Interviewer: The target is a DUF1918 domain-containing protein from a Microthrixaceae bacterium.

Target sequence: MASESAPSTFKAHQKVVAAVDLPDVPAGTRGKVMMRTGFSWIRYRVRFDNGVEVPWLDDRHLVAVGEYEAPAEEAGEPTGAGA

Starting nanobody, numbered sequentially: QVQLVESGGGLVQAGDSLRLSCAASGRTSSHNNRGWFRQALGKEREFVAVIIAVNGRTYYTDSVKGRFTISRDNAKNTVYLQMNSLKPEDTAVYYCAREPLYTSYPPGSEAAYDYWGQGTQVTVSS

Predicted starting complex, target first:
């Protein structure tokens, strides 16, 4: 098992945003943390505003509301926008 | 379809450095994570390092911390593994792998990775 640094944490009921496309949830969809679980791997279940609930999420998939930036078009059409 | 091509492996002496590259071709997302695994002869493949696309965090297996550095060049769609202070126990085939946007596995879990390179051999003589 690989070792890793401490994960980012979200609180129960915290508003979050899908940072990437998830099953039936486009990137940018807002949601709310319904459950935080785990010991060695902290993970979340989130209910998104489109009615979809997705388990097994962590900071690879989620950002806090206000931290989300829509991804540039990545299929060979990057924008010139900085940082 | 995604292809991952590793390069930079070779035979070196203990204490030397090597830099591995992993270039991705085909459709990819800037949100996909890229990692390195290695497999020594007679051992299970083990996690080495990963860089997380959405937040830039890096994770390393304990035996390489302070010696290996993973980095990403988004313009080239390439991930690097800088390996310093190499030891004979670092001898292995090194694989680049891609973690999809969503998995039900923890970070660094081999089962989560959906595309793998062919591997590049690193041999460190004592």
């Amino acid at each position: 098992m690989a070792s890793e640094s401490a994960p980012s944490t979200f609180k129960a009921h915290q508003k979050v945003v899908a940072a990437v496309d998830l099953p039936d949830v486009p990137a940018g969809t807002r949601g709310k943390v319904m459950m935080r679980t785990g010991f060695s791997w902290i993970r979340y279940r989130v209910r998104f505003d489109n009615g979809v609930e997705v388990p097994w999420l962590d900071d690879r998939h989620l950002v806090a509301v206000g931290e989300y930036e829509a991804p540039a078009e990545e299929a060979g059409e990057p924008t010139g926008a900085g940082a | 379809q995604v292809q991952l091509v590793e390069s930079g492996g070779g035979l070196v002496q203990a204490g030397d450095s090597l830099r591995l590259s992993c270039a991705a071709s085909g459709r990819t997302s800037s949100h996909n994570n890229r990692g390195w695994f290695r497999q020594a002869l007679g051992k299970e493949r083990e996690f080495v390092a990963v860089i997380i696309a959405v937040n830039g965090r890096t994770y390393y297996t304990d035996s390489v911390k302070g010696r290996f550095t993973i980095s990403r060049d988004n313009a080239k769609n390439t991930v690097y593994l800088q390996m310093n202070s190499l030891k004979p126990e670092d001898t292995a085939v090194y694989y680049c792998a891609r973690e999809p946007l969503y998995t039900s596995y923890p970070p660094g879990s081999e089962a989560a990775y959906d595309y793998w390179g062919q591997g590049t051999q690193v041999t460190v003589s004592s």

All structures and changes in binding here come from computation, not measurement.

What does N55E+S104M do as a first step?

Designer: The binder's Asn55, in CDR2, grazes target Asp59, and its Ser104, in CDR3, rests against target Trp56. The pair is predicted to be very harmful, leaving no reliable pose. Glutamate may repel Asp59, or methionine may crowd Trp56, but the two effects can't be separated.

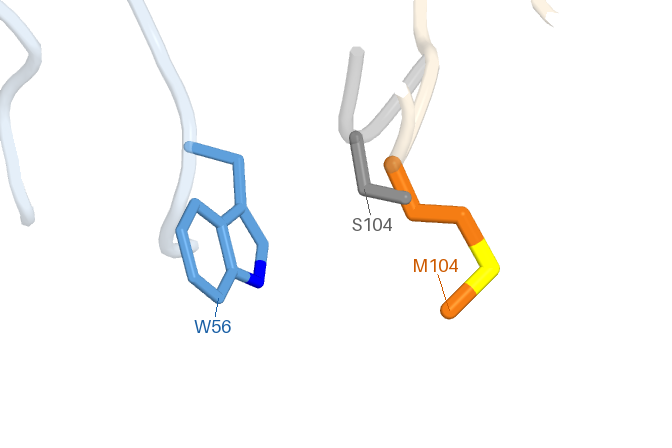
S104M beside target Trp56, overlaid on the earlier pose, with the old side chain gray, the new one orange and target residues blue. Here and below, any dashes link polar atoms that lie close in one sampled model; the description keeps to bonds found in a majority of the models.

Interviewer: What about I52V?

Designer: Ile52, in CDR2, lies against target Arg60. The mutation is predicted to be harmless but no improvement, so the starting design remains the incumbent. Valine keeps that contact, suggesting the extra carbon is dispensable, and the binder's Tyr59 picks up target Ser3.

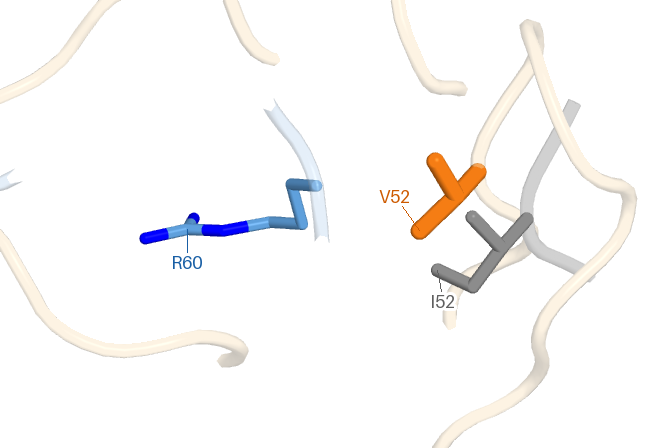
I52V with target Arg60.

Interviewer: And P107S?

Designer: Pro107, in CDR3, sits against target Trp41 and Arg60. The variant scores far below the incumbent and has no dependable placement. Proline restricts the backbone and offers a compact nonpolar ring, and serine probably gives up both advantages.

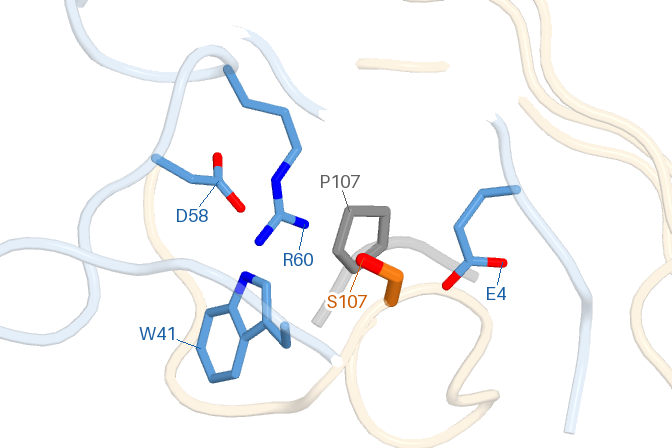
P107S overlaid on the earlier pose, near target Trp41, Asp58 and Arg60.

Interviewer: How does Y102S fare?

Designer: Tyr102, also in CDR3, touches target Leu22, Pro23, Val54 and Leu57, and hydrogen-bonds to the backbone of Pro55. Serine is predicted to diminish binding, and the pose becomes uncertain. It is probably too short to cover that hydrophobic patch or reach the backbone.

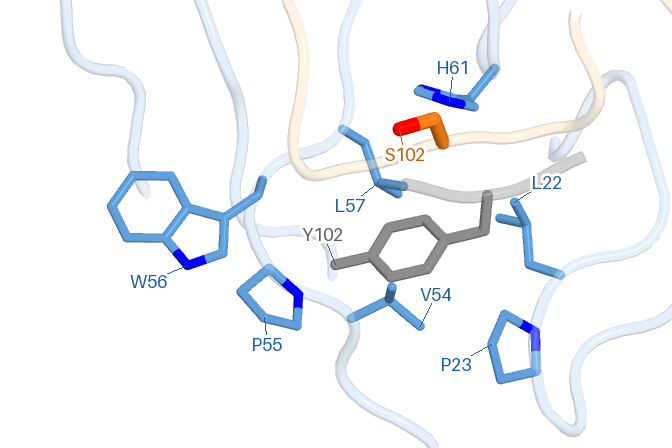
Y102S among target Leu22, Pro23, Val54, Pro55 and Leu57.

Interviewer: What happens with I52Y?

Designer: This again replaces the isoleucine beside target Arg60. The predicted effect is about neutral, and the incumbent stays. Tyrosine still meets Arg60, though the binder shifts and its His31 loses target Val20. With valine also tolerated, this position seems flexible about size.

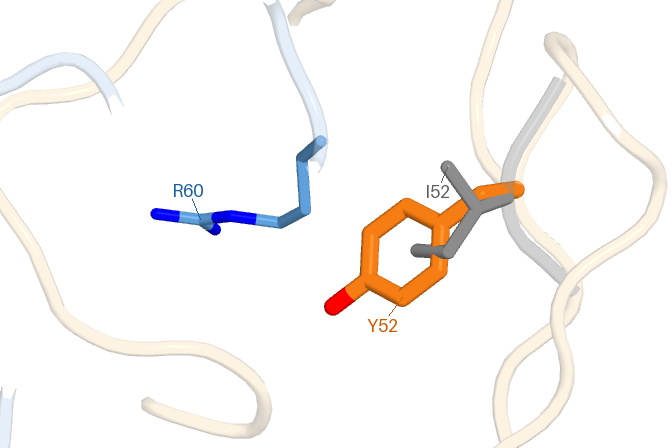
I52Y with target Arg60, the old binder overlaid on the new pose.

Interviewer: And the CDR2 pair N55D+R57P?

Designer: Asn55 skims target Asp59. Arg57 forms a salt bridge with that aspartate, touches target Pro7, and hydrogen-bonds to Ser8 and the backbone of Ala6. The predicted effect is strongly negative, with no trustworthy pose. Proline can't make arginine's polar contacts, and a new acid beside Asp59 may add repulsion.

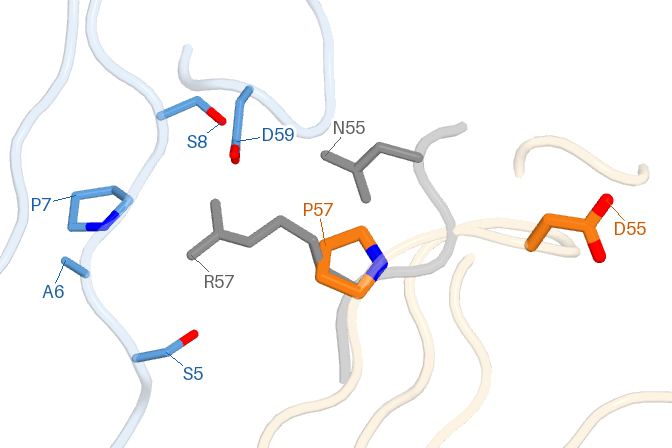
N55D+R57P overlaid on the earlier pose, near target Ala6, Pro7, Ser8 and Asp59.

Interviewer: What does H31L+P107D do?

Designer: His31, in CDR1, contacts target Val20 and Pro71, while Pro107 contacts target Trp41 and Arg60. Together the mutations are predicted to diminish binding sharply, and no clear pose emerges. Losing the proline could be enough, given the serine result, so leucine's effect is unknown.

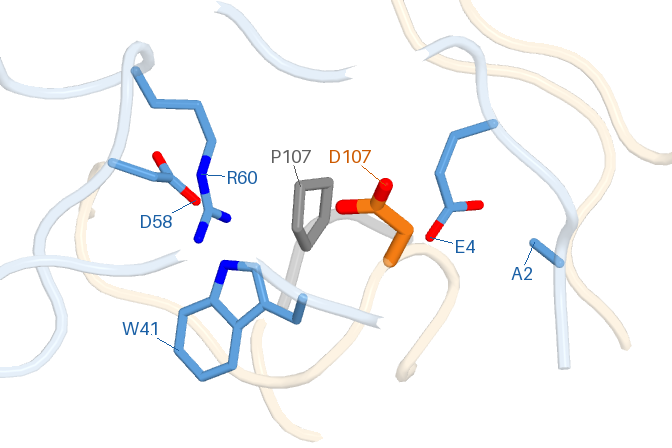
P107D overlaid on the earlier pose, near target Trp41, Asp58 and Arg60.

Interviewer: How about S29G+P107E?

Designer: Ser29, in CDR1, only brushes target Glu74, and Pro107 has its Trp41 and Arg60 contacts. This scores far below the incumbent, with the placement unresolved. An acid might seem a natural partner for Arg60, but it apparently can't stand in for proline. Glycine could also loosen CDR1.

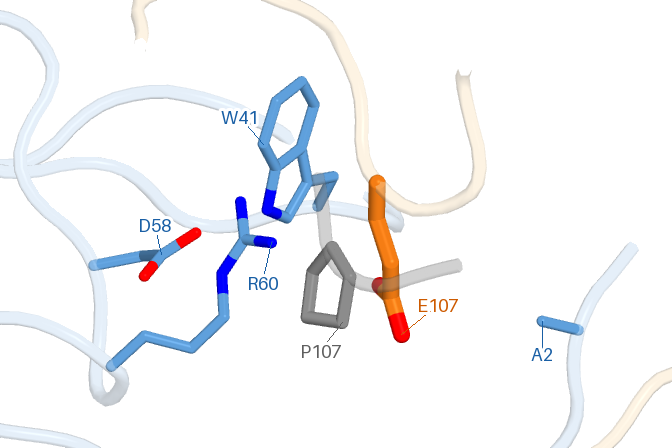
P107E near target Trp41, Asp58 and Arg60.

Interviewer: And S30D+P107F?

Designer: The backbone of Ser30, in CDR1, hydrogen-bonds to target Glu74, and Pro107 again starts against Trp41 and Arg60. The combination is predicted to be very harmful and yields no credible pose. Phenylalanine is nonpolar, so proline's shape may be what matters, although aspartate could also repel Glu74.

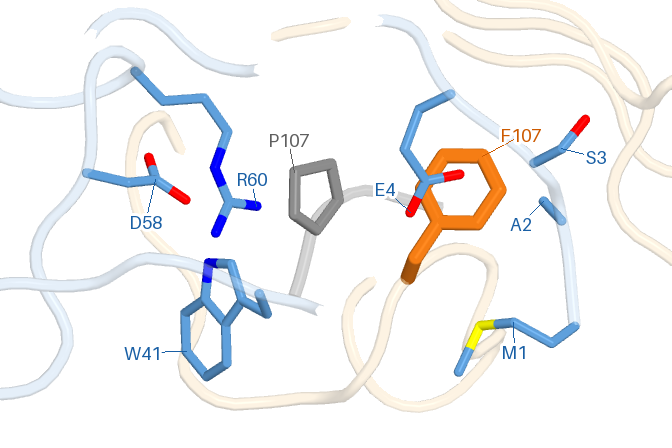
P107F overlaid on the earlier pose, near target Trp41, Asp58 and Arg60.

Interviewer: What comes of N32H?

Designer: Asn32, in CDR1, has no consistent contact with the target. The mutation is predicted to boost binding greatly, and this design becomes the incumbent. Histidine has no lasting contact either, and the only addition is the binder's Arg57 settling against target Ala6. The contacts don't explain so large a gain, which may come from loop conformation.

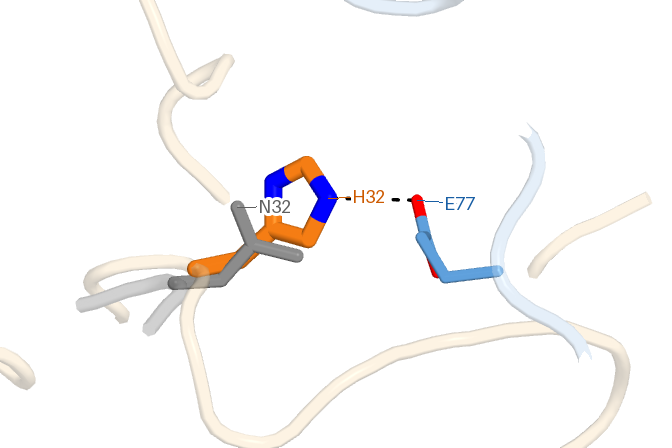
N32H with target Glu77.

Interviewer: Building on that, what does P100I+L101G do?

Designer: Both are in CDR3, where Pro100 makes no stable target contact and Leu101 leans on target Val20. The predicted effect is strongly negative, and the pose is unreliable. Glycine removes a hydrophobic side chain, and both mutations may loosen the loop just before Tyr102.

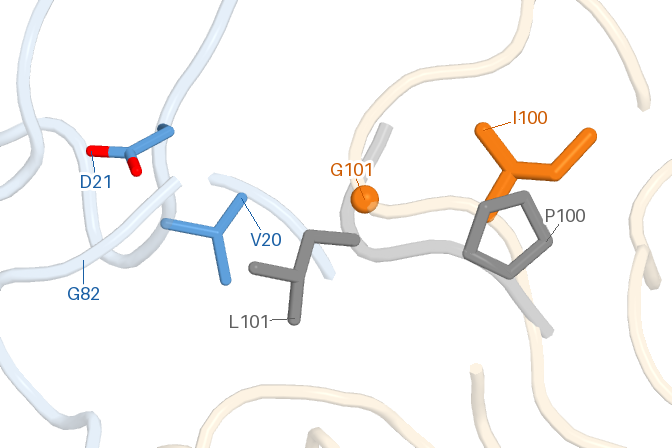
P100I+L101G near target Val20 and Asp21.

Interviewer: And N33E+E99Q?

Designer: Asn33, in CDR1, just reaches target Arg60, while Glu99, in CDR3, lies against it and forms a salt bridge. The pair is predicted to be helpful and is carried forward. Glu33 now rests against Arg60, and Gln99 hydrogen-bonds to it. Moving the acid may surround the arginine better, though neither mutation can be credited alone.

Elsewhere, the binder's His31 gains a hydrogen bond to the backbone of target Ala72, and Asn55 bonds to target Asp59's side chain instead of its backbone. Arg57 loses its packing with target Ala6, and Pro107 with target Trp41.

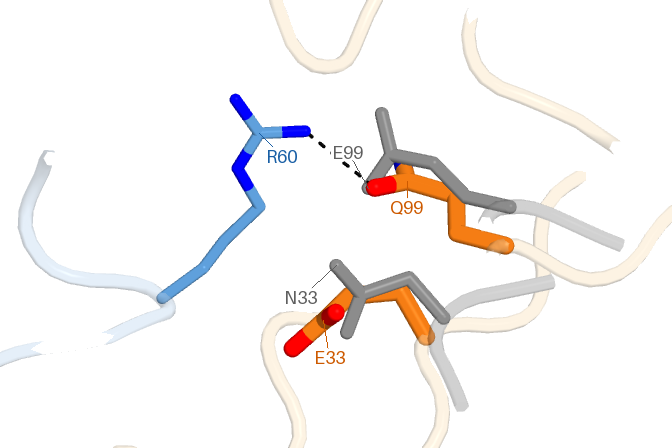
N33E+E99Q around target Arg60.

Interviewer: What about T58L+P107E on this incumbent?

Designer: Thr58, in CDR2, has no regular target contact, and Pro107 now touches only target Arg60. The variant scores far lower, without a convincing pose. Leucine's share is unknown, but proline seems to matter even without Trp41, which fits a role in shaping CDR3.

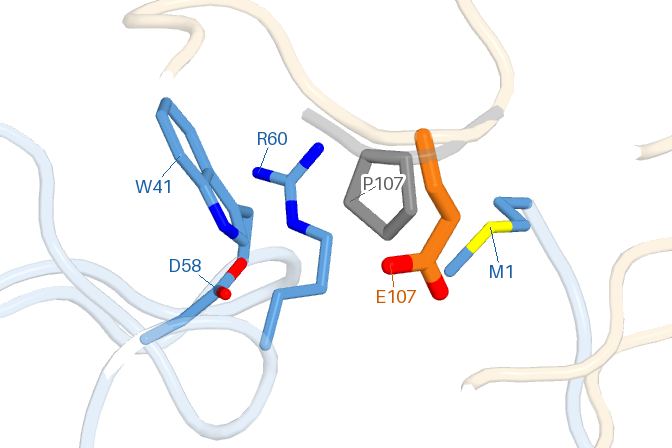
P107E overlaid on the earlier pose, near target Trp41, Asp58 and Arg60.

Interviewer: How does Y102K+S104G go?

Designer: Tyr102 covers its hydrophobic patch, bonds to target Pro55 and here also touches target His61. Ser104 lies against target Trp56. The step is predicted to diminish binding severely, and the binder can't be placed with confidence. Charged lysine probably suits the patch poorly, and glycine may weaken the Trp56 contact.

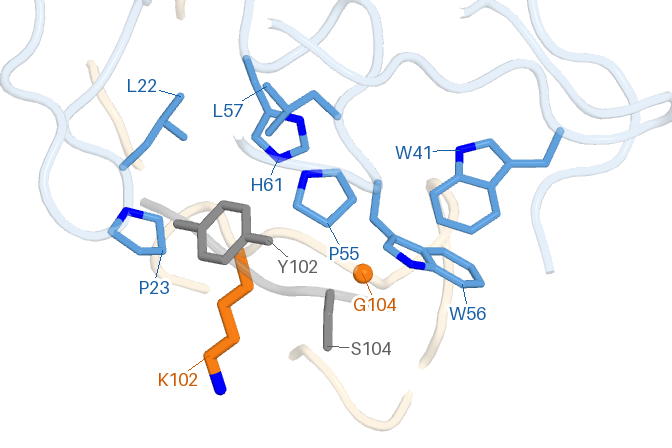
Y102K+S104G near target Leu22, Pro23, Pro55, Trp56 and Leu57.

Interviewer: And T28A+Y102F?

Designer: Thr28, in CDR1, lightly touches target Glu74 and Ala75, and Tyr102 has the contacts just described. This is predicted to be harmful. Ala28 grazes target Glu77 instead. Phe102 keeps all the packing but lacks the hydroxyl that bonds to Pro55's backbone, a plausible cause. However, the binder's His31 also loses its bond to target Ala72, so the CDR1 mutation may contribute.

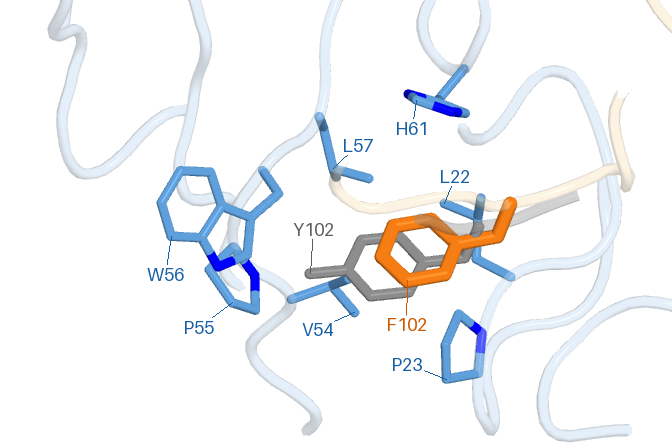
Y102F among target Leu22, Pro23, Val54, Pro55, Leu57 and His61.

Interviewer: What does H31R+Y59I do?

Designer: His31 touches target Pro71 and hydrogen-bonds to Ala72's backbone. The binder's Tyr59, in CDR2, makes glancing contact with target Asp59. The predicted effect is positive, giving a new incumbent. The pose shifts, with Arg31 lying against target Val20 and Pro71 and bonding to Glu69's backbone, while Ile59 has no persistent contact. Arginine's reach and charge may suit this acidic stretch, but its contribution isn't isolated.

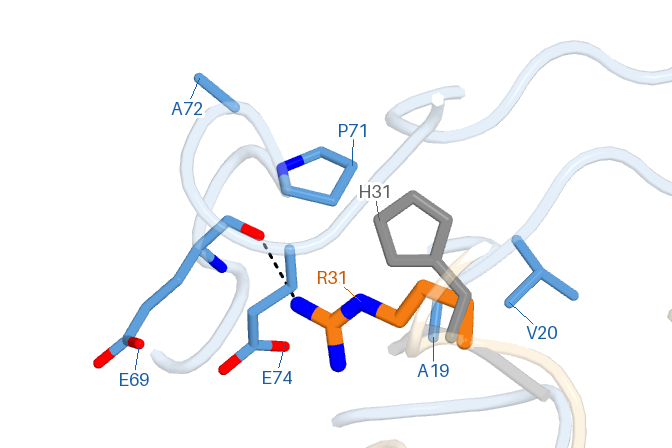
H31R near target Val20, Glu69, Pro71 and Ala72.

Interviewer: And Y105Q+P106L?

Designer: In CDR3, Tyr105's backbone hydrogen-bonds to target Arg60, and Pro106 rests on target Trp41. The variant scores below the incumbent. Gln105 keeps the backbone bond, and Leu106 touches target Trp41 and Arg43. As the pose shifts, the binder's Ile59 and Pro107 also reach Trp41, and Ser104's backbone bonds to Arg43. These added contacts don't explain the decline, which may reflect losing proline's rigidity or tyrosine's ring.

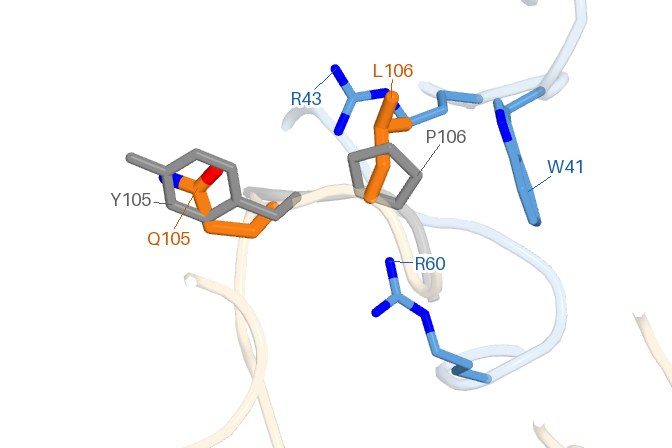
Y105Q+P106L near target Trp41, Arg43 and Arg60.

Interviewer: Which design comes out best overall?

Designer: The one carrying H31R+N32H+N33E+Y59I+E99Q. It is predicted to bind far better than the start, with a confidently modelled interface.

Its sequence is: QVQLVESGGGLVQAGDSLRLSCAASGRTSSRHERGWFRQALGKEREFVAVIIAVNGRTIYTDSVKGRFTISRDNAKNTVYLQMNSLKPEDTAVYYCARQPLYTSYPPGSEAAYDYWGQGTQVTVSS

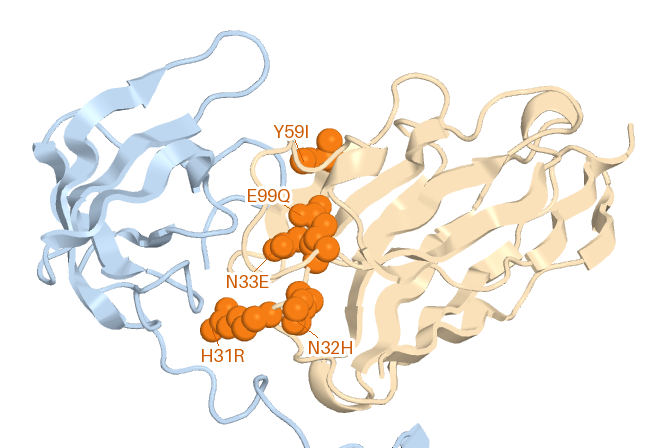
The final complex, with the target pale blue, the binder pale orange and side chains that differ from the start as orange spheres.

Interviewer: So what does this target want from a binder?

Designer: The predictions favor surrounding target Arg60 with the binder's Glu33, Gln99, Pro107, the backbone of Tyr105 and residue 52, where isoleucine, valine and tyrosine all serve. They favor Tyr102 on the target's Leu22, Pro23, Val54 and Leu57 patch, with its hydroxyl bonded to Pro55's backbone. Nearby, they retain hydrophobic Leu101 against target Val20, small Ser104 against Trp56 and Pro106 against Trp41.

Target Asp59 is met by the binder's neutral Asn55 and positive Arg57. In CDR1, the predictions favor His32, despite its lack of steady contact, and Arg31 reaching toward target Glu69, though that arginine arrives together with Ile59.

The clearest things to avoid are replacing Pro107 or Tyr102, since each single swap to serine is predicted to weaken binding. On the less certain evidence of paired mutations, the predictions also disfavor acids at binder position 55, losing Arg57, and loosening CDR3 by adding glycines or removing its other prolines.